# Minibinder edits against the ribonuclease VapC

The target was VapC, a ribonuclease from the Terrabacteria group, possibly represented here by a single domain. The site was a largely helical surface with adjoining loops.

Target sequence: MRTPRRARTDGAEQALLDTSVVIDLAEIDRSLVPEGSAISAITLAELAIGPHAAVNAAERSRRQDTLQRAESAFVALPVDVAVARAYARLYVALPQPAPKPRGRRGFDLLIAATALAADLPLYTRNPRDFAGFEGLIEIVTV

Starting 63-residue minibinder: MSRKIPLELVFDNGDRVVREIDISDKELTVRVRATDDLRSPEARLMAEALEDAADYFRELYNR

Predicted complex (target, then binder):
């Protein structure tokens, strides 16, 4: 019997990591995170903005380190047409009536759409941010 | 030094959504090629999502 290719195959496992996992990576048990993991282009952009928003030099340095480690460790998946189609599927799955996703919620939906388009499990520290999508994407709490 | 994150989507019907995010120590630039004639609902939805994302990137950058 074959399991789904993603989280349970013996081959090269991959995951999409949301921004919370990337930021906290040093505090997470690394055995929980597949070596072939990816991030969304949205996560990469958020990380790249981080140092510019830091309130002091120490925080700026920490955010620069986070960005550098993420760039060296993970492939950034593009926001392309497959992501646009996945986004529409997730958008339709929102509870009705639903306000248009904005701000942080909008980022979360774009990140989730990236995972759905790539058929990858979405790894997060905050599974409640993705509530409602469990039927479309596998959500893994780390 | 600047970092560019291009977001270009070309749909089968020819609809195009193009965003470019340019992040540097001095400024954040989001370049948008406007197209008012998007025909695909998925293209319209994504264009709206990316415009909202651009606004939120600007908010984060200017904190």
């Amino acid at each position: 019997m074959r399991t789904p290719r993603r989280a349970r195959t013996d081959g090269a496992e991959q995951a999409l990591l949301d921004t919370s996992v990337v930021i906290d990576l040093a505090e997470i048990d690394r055995s929980l995170v597949p070596e072939g993991s990816a991030i969304s282009a949205i996560t990469l952009a958020e990380l790249a903005i981080g140092p510019h928003a830091a309130v002091n030099a120490a925080e700026r340095s920490r955010r620069q380190d986070t960005l550098q480690r993420a760039e060296s460790a993970f492939v950034a998946l593009p926001v392309d047409v497959a992501v646009a189609r996945a986004y529409a599927r997730l958008y339709v799955a929102l509870p009705q009536p639903a306000p248009k996703p904005r701000g942080r919620r909008g980022f979360d939906l774009l990140i989730a759409a990236t995972a759905l388009a790539a058929d990858l499990p979405l790894y997060t520290r905050n599974p409640r941010d993705f509530a409602g999508f469990e039927g479309l994407i596998e959500i893994v709490t780390v | 030094m600047s970092r560019k994150i291009p977001l270009e989507l070309v749909f089968d019907n020819g609809d195009r959504v193009v965003r470019e995010i340019d992040i540097s120590d001095k400024e954040l630039t989001v370049r948008v090629r406007a197209t008012d004639d998007l025909r695909s609902p998925e293209a319209r939805l994504m264009a709206e999502a990316l415009e909202d994302a651009a606004d939120y990137f600007r908010e984060l950058y200017n904190r």

All structures and effects of edits were computed predictions, not measurements. Each round edited the binder, starting from the running best.

## Round 1: Leu9 to Ile

The binder with Leu9 to Ile was predicted to match the running best, which was retained. Both isomers packed from the first strand against target Val79, Asp80 and Val81, suggesting that branching mattered little here.

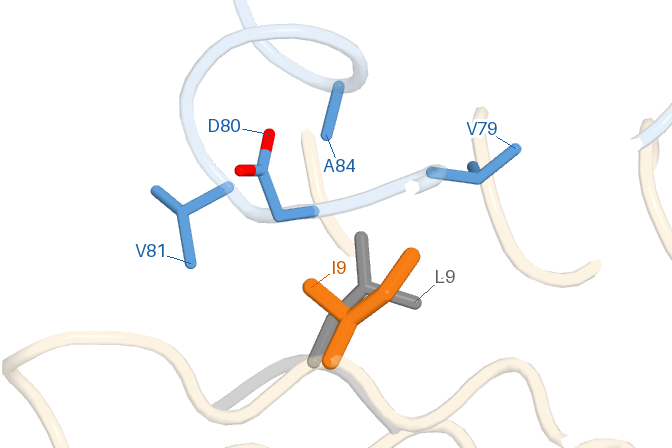
Leu9 to Ile beside target Val79, Asp80 and Val81, with the old side chain gray, the new one orange and target residues blue. Throughout, dashed lines are the polar contacts of just the one model drawn; the text follows the consensus of the predictions, so the two can differ.

## Round 2: Leu7 to Phe and Phe57 to Tyr

Per the model, Leu7 to Phe with Phe57 to Tyr probably lowered affinity sharply, and both were discarded. Leu7 had contacted target Val79, while Phe57 lay against target Ile42, Ala45, Ile49 and Phe107. The variant could not be placed reliably. Burying a hydroxyl in that nonpolar patch may have been costly, but neither edit was isolated.

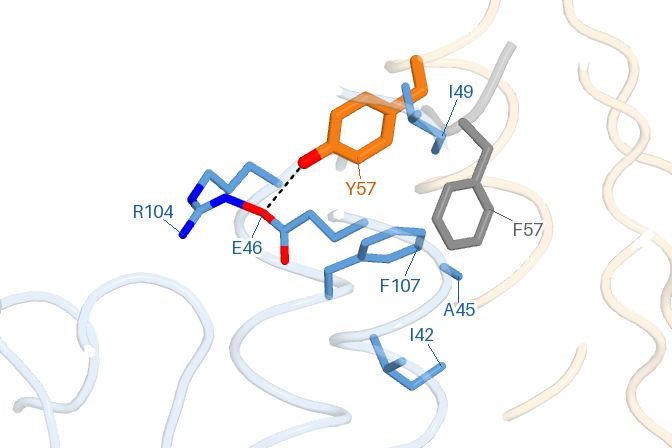
Phe57 to Tyr among target Ile42, Ala45, Ile49 and Phe107.

## Round 3: Leu45 to Phe and Leu60 to Asn

With Leu45 to Phe and Leu60 to Asn, the modelled binder appeared to bind far less tightly, and the pair was dropped. These helix leucines had covered target Tyr87, Ala88 and Tyr91, and target Phe107, respectively. No dependable pose emerged. Crowding at 45 or lost hydrophobic contact at 60 could have been responsible.

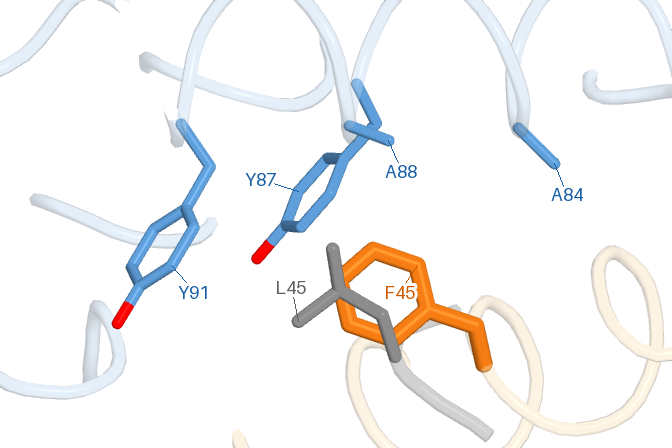
Leu45 to Phe near target Tyr87, Ala88 and Tyr91.

## Round 4: Glu42 to Asp and Phe57 to Trp

The model indicated that Glu42 to Asp with Phe57 to Trp left the interface about as strong, and neither was adopted. Trp57 kept the phenylalanine's partners, suggesting room for a larger ring. Residue 42 remained peripheral, and binder Asp52 lost its salt bridge to target Arg102.

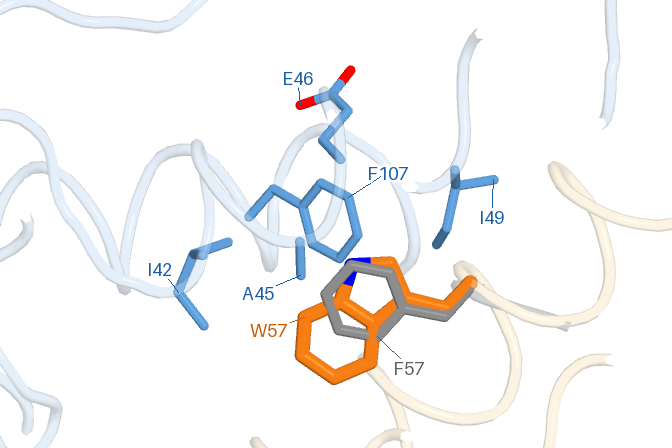
Phe57 to Trp among target Ile42, Ala45, Ile49 and Phe107.

## Round 5: Asp25 to Trp

The Asp25 to Trp variant was expected to bind less tightly than the running best and was rejected. The loop aspartate had only grazed target His52 and Arg60, whereas tryptophan packed against both. The added contact perhaps failed to compensate for removing a negative charge near the arginine.

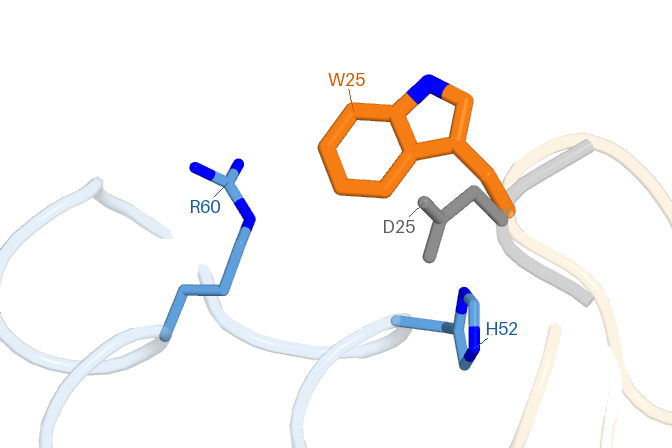
Asp25 to Trp beside target His52 and Arg60.

## Round 6: Glu42 to Asn

Glu42 to Asn kept predicted affinity essentially unchanged and was not retained. Glutamate had brushed target Ala88, and asparagine brushed Ala88 and Arg85, so the charge seemed dispensable at this edge.

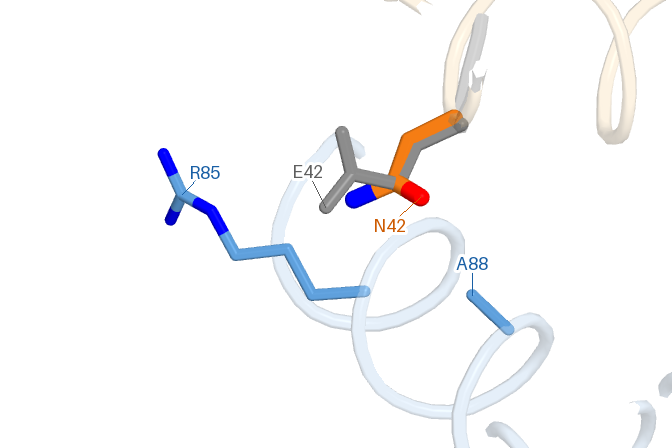
Glu42 to Asn near target Arg85 and Ala88.

## Round 7: Val10 to Asp

The binder with Val10 to Asp was predicted to outbind the running best and replaced it. Both side chains made only marginal contact with target Val81, so local contacts did not explain the gain. Elsewhere, binder Ile5 and Pro6 gained packing on target Ala41, and Pro6 on target Pro78. Binder Leu9 lost target Val81, and binder Asp12 its salt bridge to target Arg85.

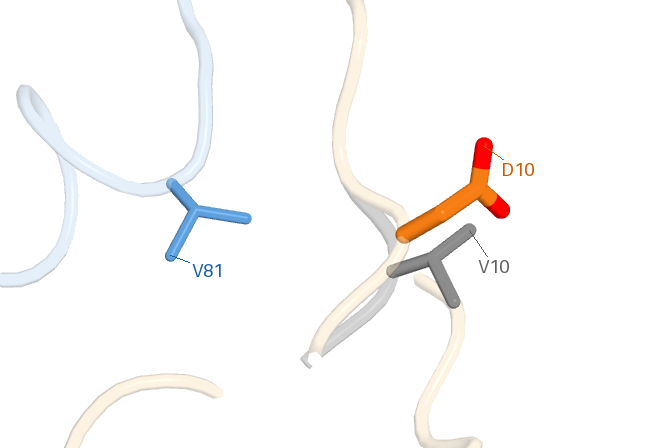
Val10 to Asp near target Val81.

## Round 8: Asp52 to Asn and Tyr61 to Phe

Per the model, Asp52 to Asn with Tyr61 to Phe probably did not alter affinity, and the running best stood. Residue 52 lost its packing on target Arg102 and moved its hydrogen bond from the target's Gly103 backbone to that of Pro101. Phe61 preserved the tyrosine's packing on target Ile49 and His52, suggesting that the hydroxyl was unnecessary.

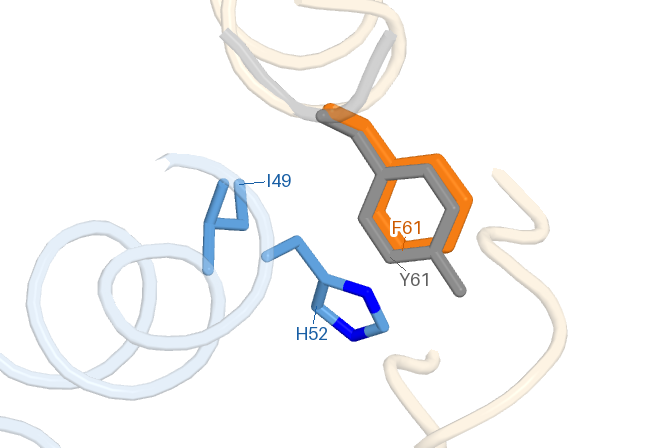
Tyr61 to Phe beside target Ile49 and His52.

## Round 9: Glu8 to Pro and Met46 to Tyr

With Glu8 to Pro and Met46 to Tyr, the binder appeared much weaker in the prediction, and both were abandoned. Glu8 had shared a backbone hydrogen bond with target Val79, and Met46 had nestled among target Val79, Val83, Ala84, Tyr87 and Leu110. The variant's placement was uncertain. Proline, lacking an amide hydrogen, may have disrupted the strand, or the tyrosine hydroxyl may have suited the nonpolar pocket poorly.

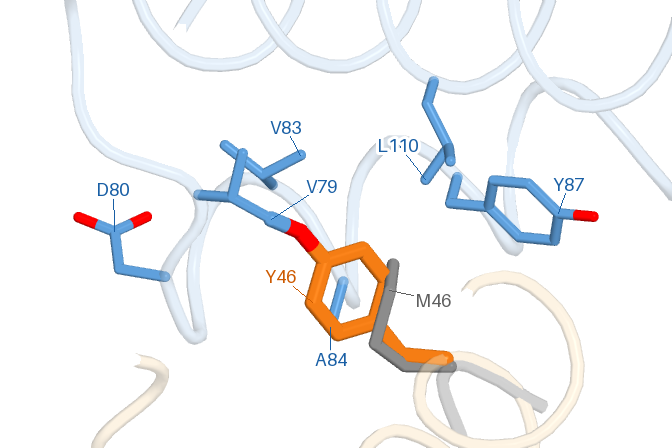
Met46 to Tyr among target Val79, Val83, Ala84, Tyr87 and Leu110.

## Round 10: Asp25 to Ser and Ala49 to Glu

The model indicated that Asp25 to Ser with Ala49 to Glu greatly weakened the interface, so neither was kept. Asp25 had hydrogen-bonded through its backbone to target His52, and Ala49 had rested against target Tyr87. No trustworthy pose was obtained. A long, charged side chain may not have fitted at 49, although losing Asp25 could also have contributed.

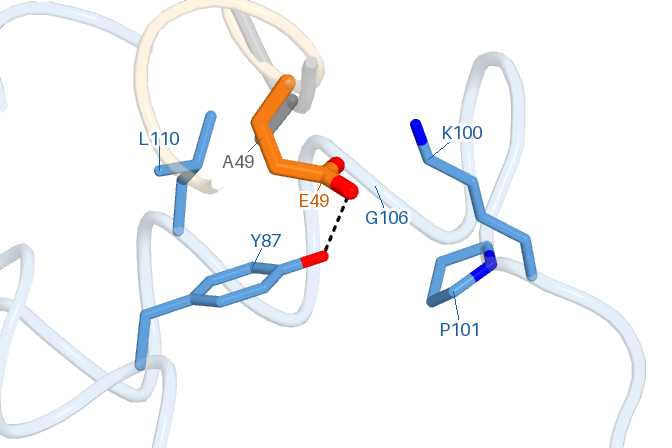
Ala49 to Glu near target Tyr87, Lys100 and Leu110.

## Round 11: Leu9 to Tyr

The Leu9 to Tyr variant was expected to bind less tightly than the running best and was set aside. Leucine had contacted target Val79 and Asp80, while tyrosine reached Asp80, Val81 and Ala84. The binder's Asp12 salt bridge returned, but its Arg3, Ile5 and Pro6 lost packing, suggesting that the ring displaced the N-terminal segment.

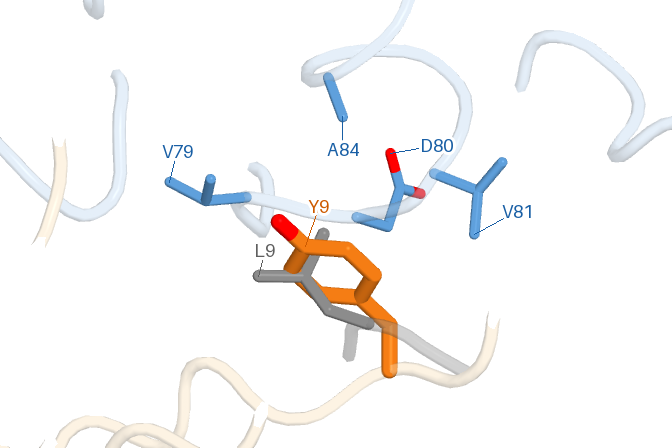
Leu9 to Tyr beside target Val79, Asp80, Val81 and Ala84.

## Round 12: Tyr61 to Arg

Tyr61 to Arg lowered predicted affinity and was rejected. Arginine scarcely reached target Ile49 and His52, which the ring had covered, and binder Phe57 lost target Ile42. A flexible, charged chain was presumably a poor substitute for an aromatic face.

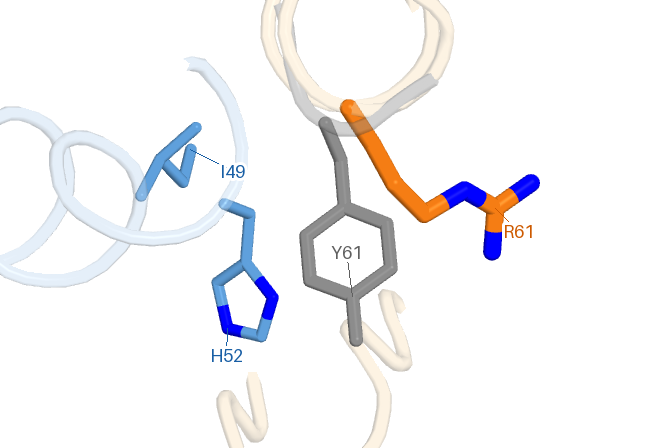
Tyr61 to Arg beside target Ile49 and His52.

## Round 13: Asp25 to Lys

The binder with Asp25 to Lys was predicted to underperform the running best, which remained in place. The backbone hydrogen bond to target His52 gave way to a glancing contact. As with tryptophan, removing the acid near target Arg60 may have hurt, here with possible repulsion added.

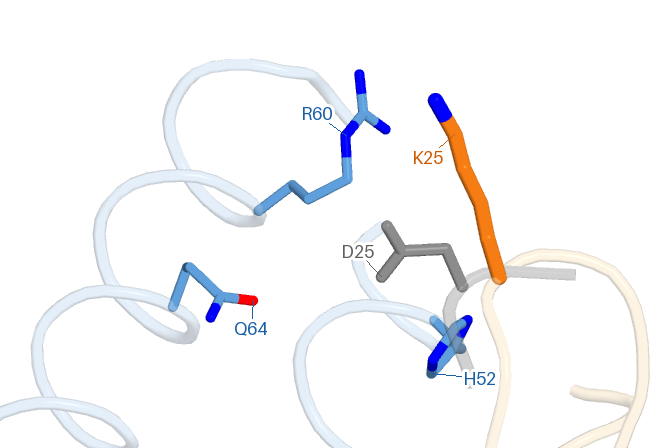
Asp25 to Lys near target His52, Arg60 and Gln64.

## Round 14: Glu42 to Ile

Per the model, Glu42 to Ile probably left affinity unchanged, and it was not adopted. Isoleucine kept the glutamate's packing on target Arg85 and added Ala84. Position 42 thus seemed to tolerate acidic, neutral polar and hydrophobic residues alike.

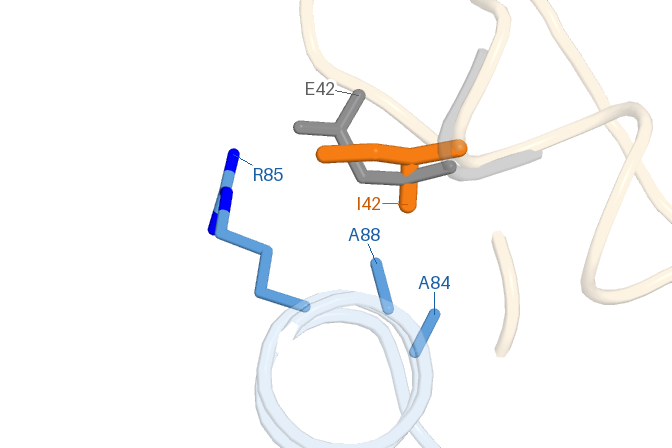
Glu42 to Ile near target Ala84, Arg85 and Ala88.

## Round 15: Ser40 to Asp

With Ser40 to Asp, the modelled binder appeared to bind more tightly and became the running best. The loop serine had no consistent target partner, whereas aspartate formed a salt bridge with target Arg85. Binder Glu42 also paired with that arginine and binder Phe11 packed against it, so better charge complementarity was a plausible cause.

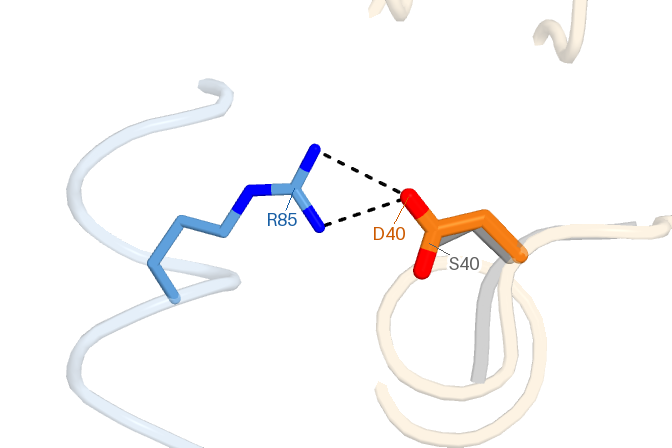
Ser40 to Asp beside target Arg85.

## Round 16: Leu7 to Phe and Met46 to Phe

The model indicated that Leu7 to Phe with Met46 to Phe strengthened the interface, and both were carried forward. Phe7 retained target Val79 and added Ile42. Phe46 kept the methionine's contacts with target Ala84, Tyr87 and Leu110 and added Val79 and Val83. The rings probably filled nonpolar space more completely, though their contributions could not be separated. Phe7's presence here suggested that Tyr57 had been the likelier problem in round 2, albeit in a different background.

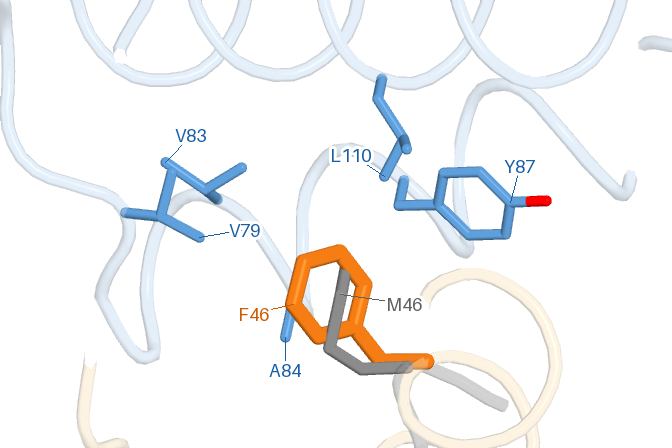
Met46 to Phe among target Val79, Val83, Ala84, Tyr87 and Leu110.

## Round 17: Lys26 to Glu

The Lys26 to Glu variant was expected to bind more tightly than the running best and superseded it. Neither loop residue contacted the target consistently, so any effect was presumably indirect, perhaps electrostatic. Binder Leu28 gained packing on target Ile49 and binder Tyr56 a hydrogen bond to target Arg104, while binder Ala53 lost target Phe107.

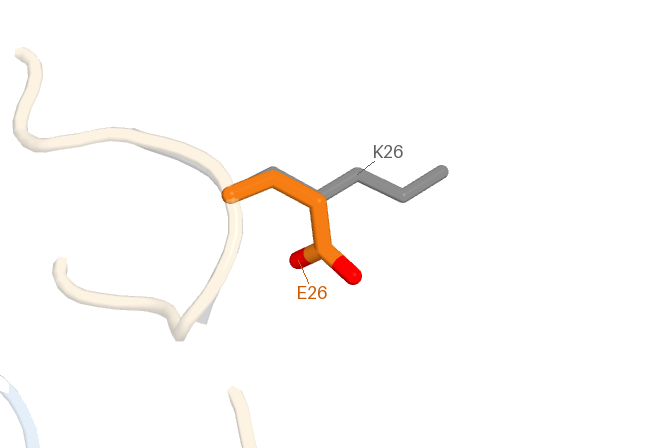
Lys26 to Glu, with no target residue close enough to be drawn.

## The overall best design

The best design carried Leu7 to Phe, Val10 to Asp, Lys26 to Glu, Ser40 to Asp and Met46 to Phe. It was predicted to bind far better than the starting design, with a confidently modelled interface.

Final sequence: MSRKIPFELDFDNGDRVVREIDISDEELTVRVRATDDLRDPEARLFAEALEDAADYFRELYNR

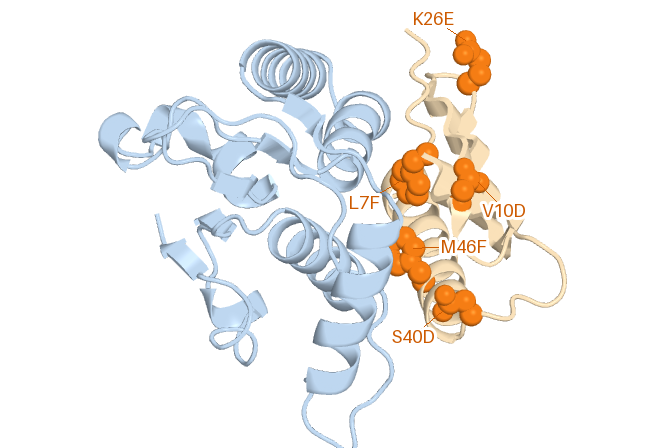
The final complex, with the target pale blue, the binder pale orange and side chains differing from the start as orange spheres.

## What the predictions favored

The predictions favored a hydrophobic core on the binder's helix: Phe46 in the target pocket from Val79 to Leu110, Leu45 and a small Ala49 against target Tyr87, Phe or Trp at 57 against target Ile49 and Phe107, and Tyr or Phe at 61 against target His52. On the first strand, they favored Phe7 and an aliphatic residue at 9 along target Val79 to Val81.

Around this core they favored acids: Asp40 facing target Arg85, Asp25 forming a salt bridge with target Arg60 in the final design, and Asp10 and Glu26 for less clear reasons. Position 42 was permissive.

The predictions disfavored Tyr at 9, Trp or Lys at 25, and Arg at 61. Tyr at 46 or 57, Pro at 8, Ser at 25, Phe at 45, Glu at 49 and Asn at 60 also warranted caution, although each was seen only in a pair of edits.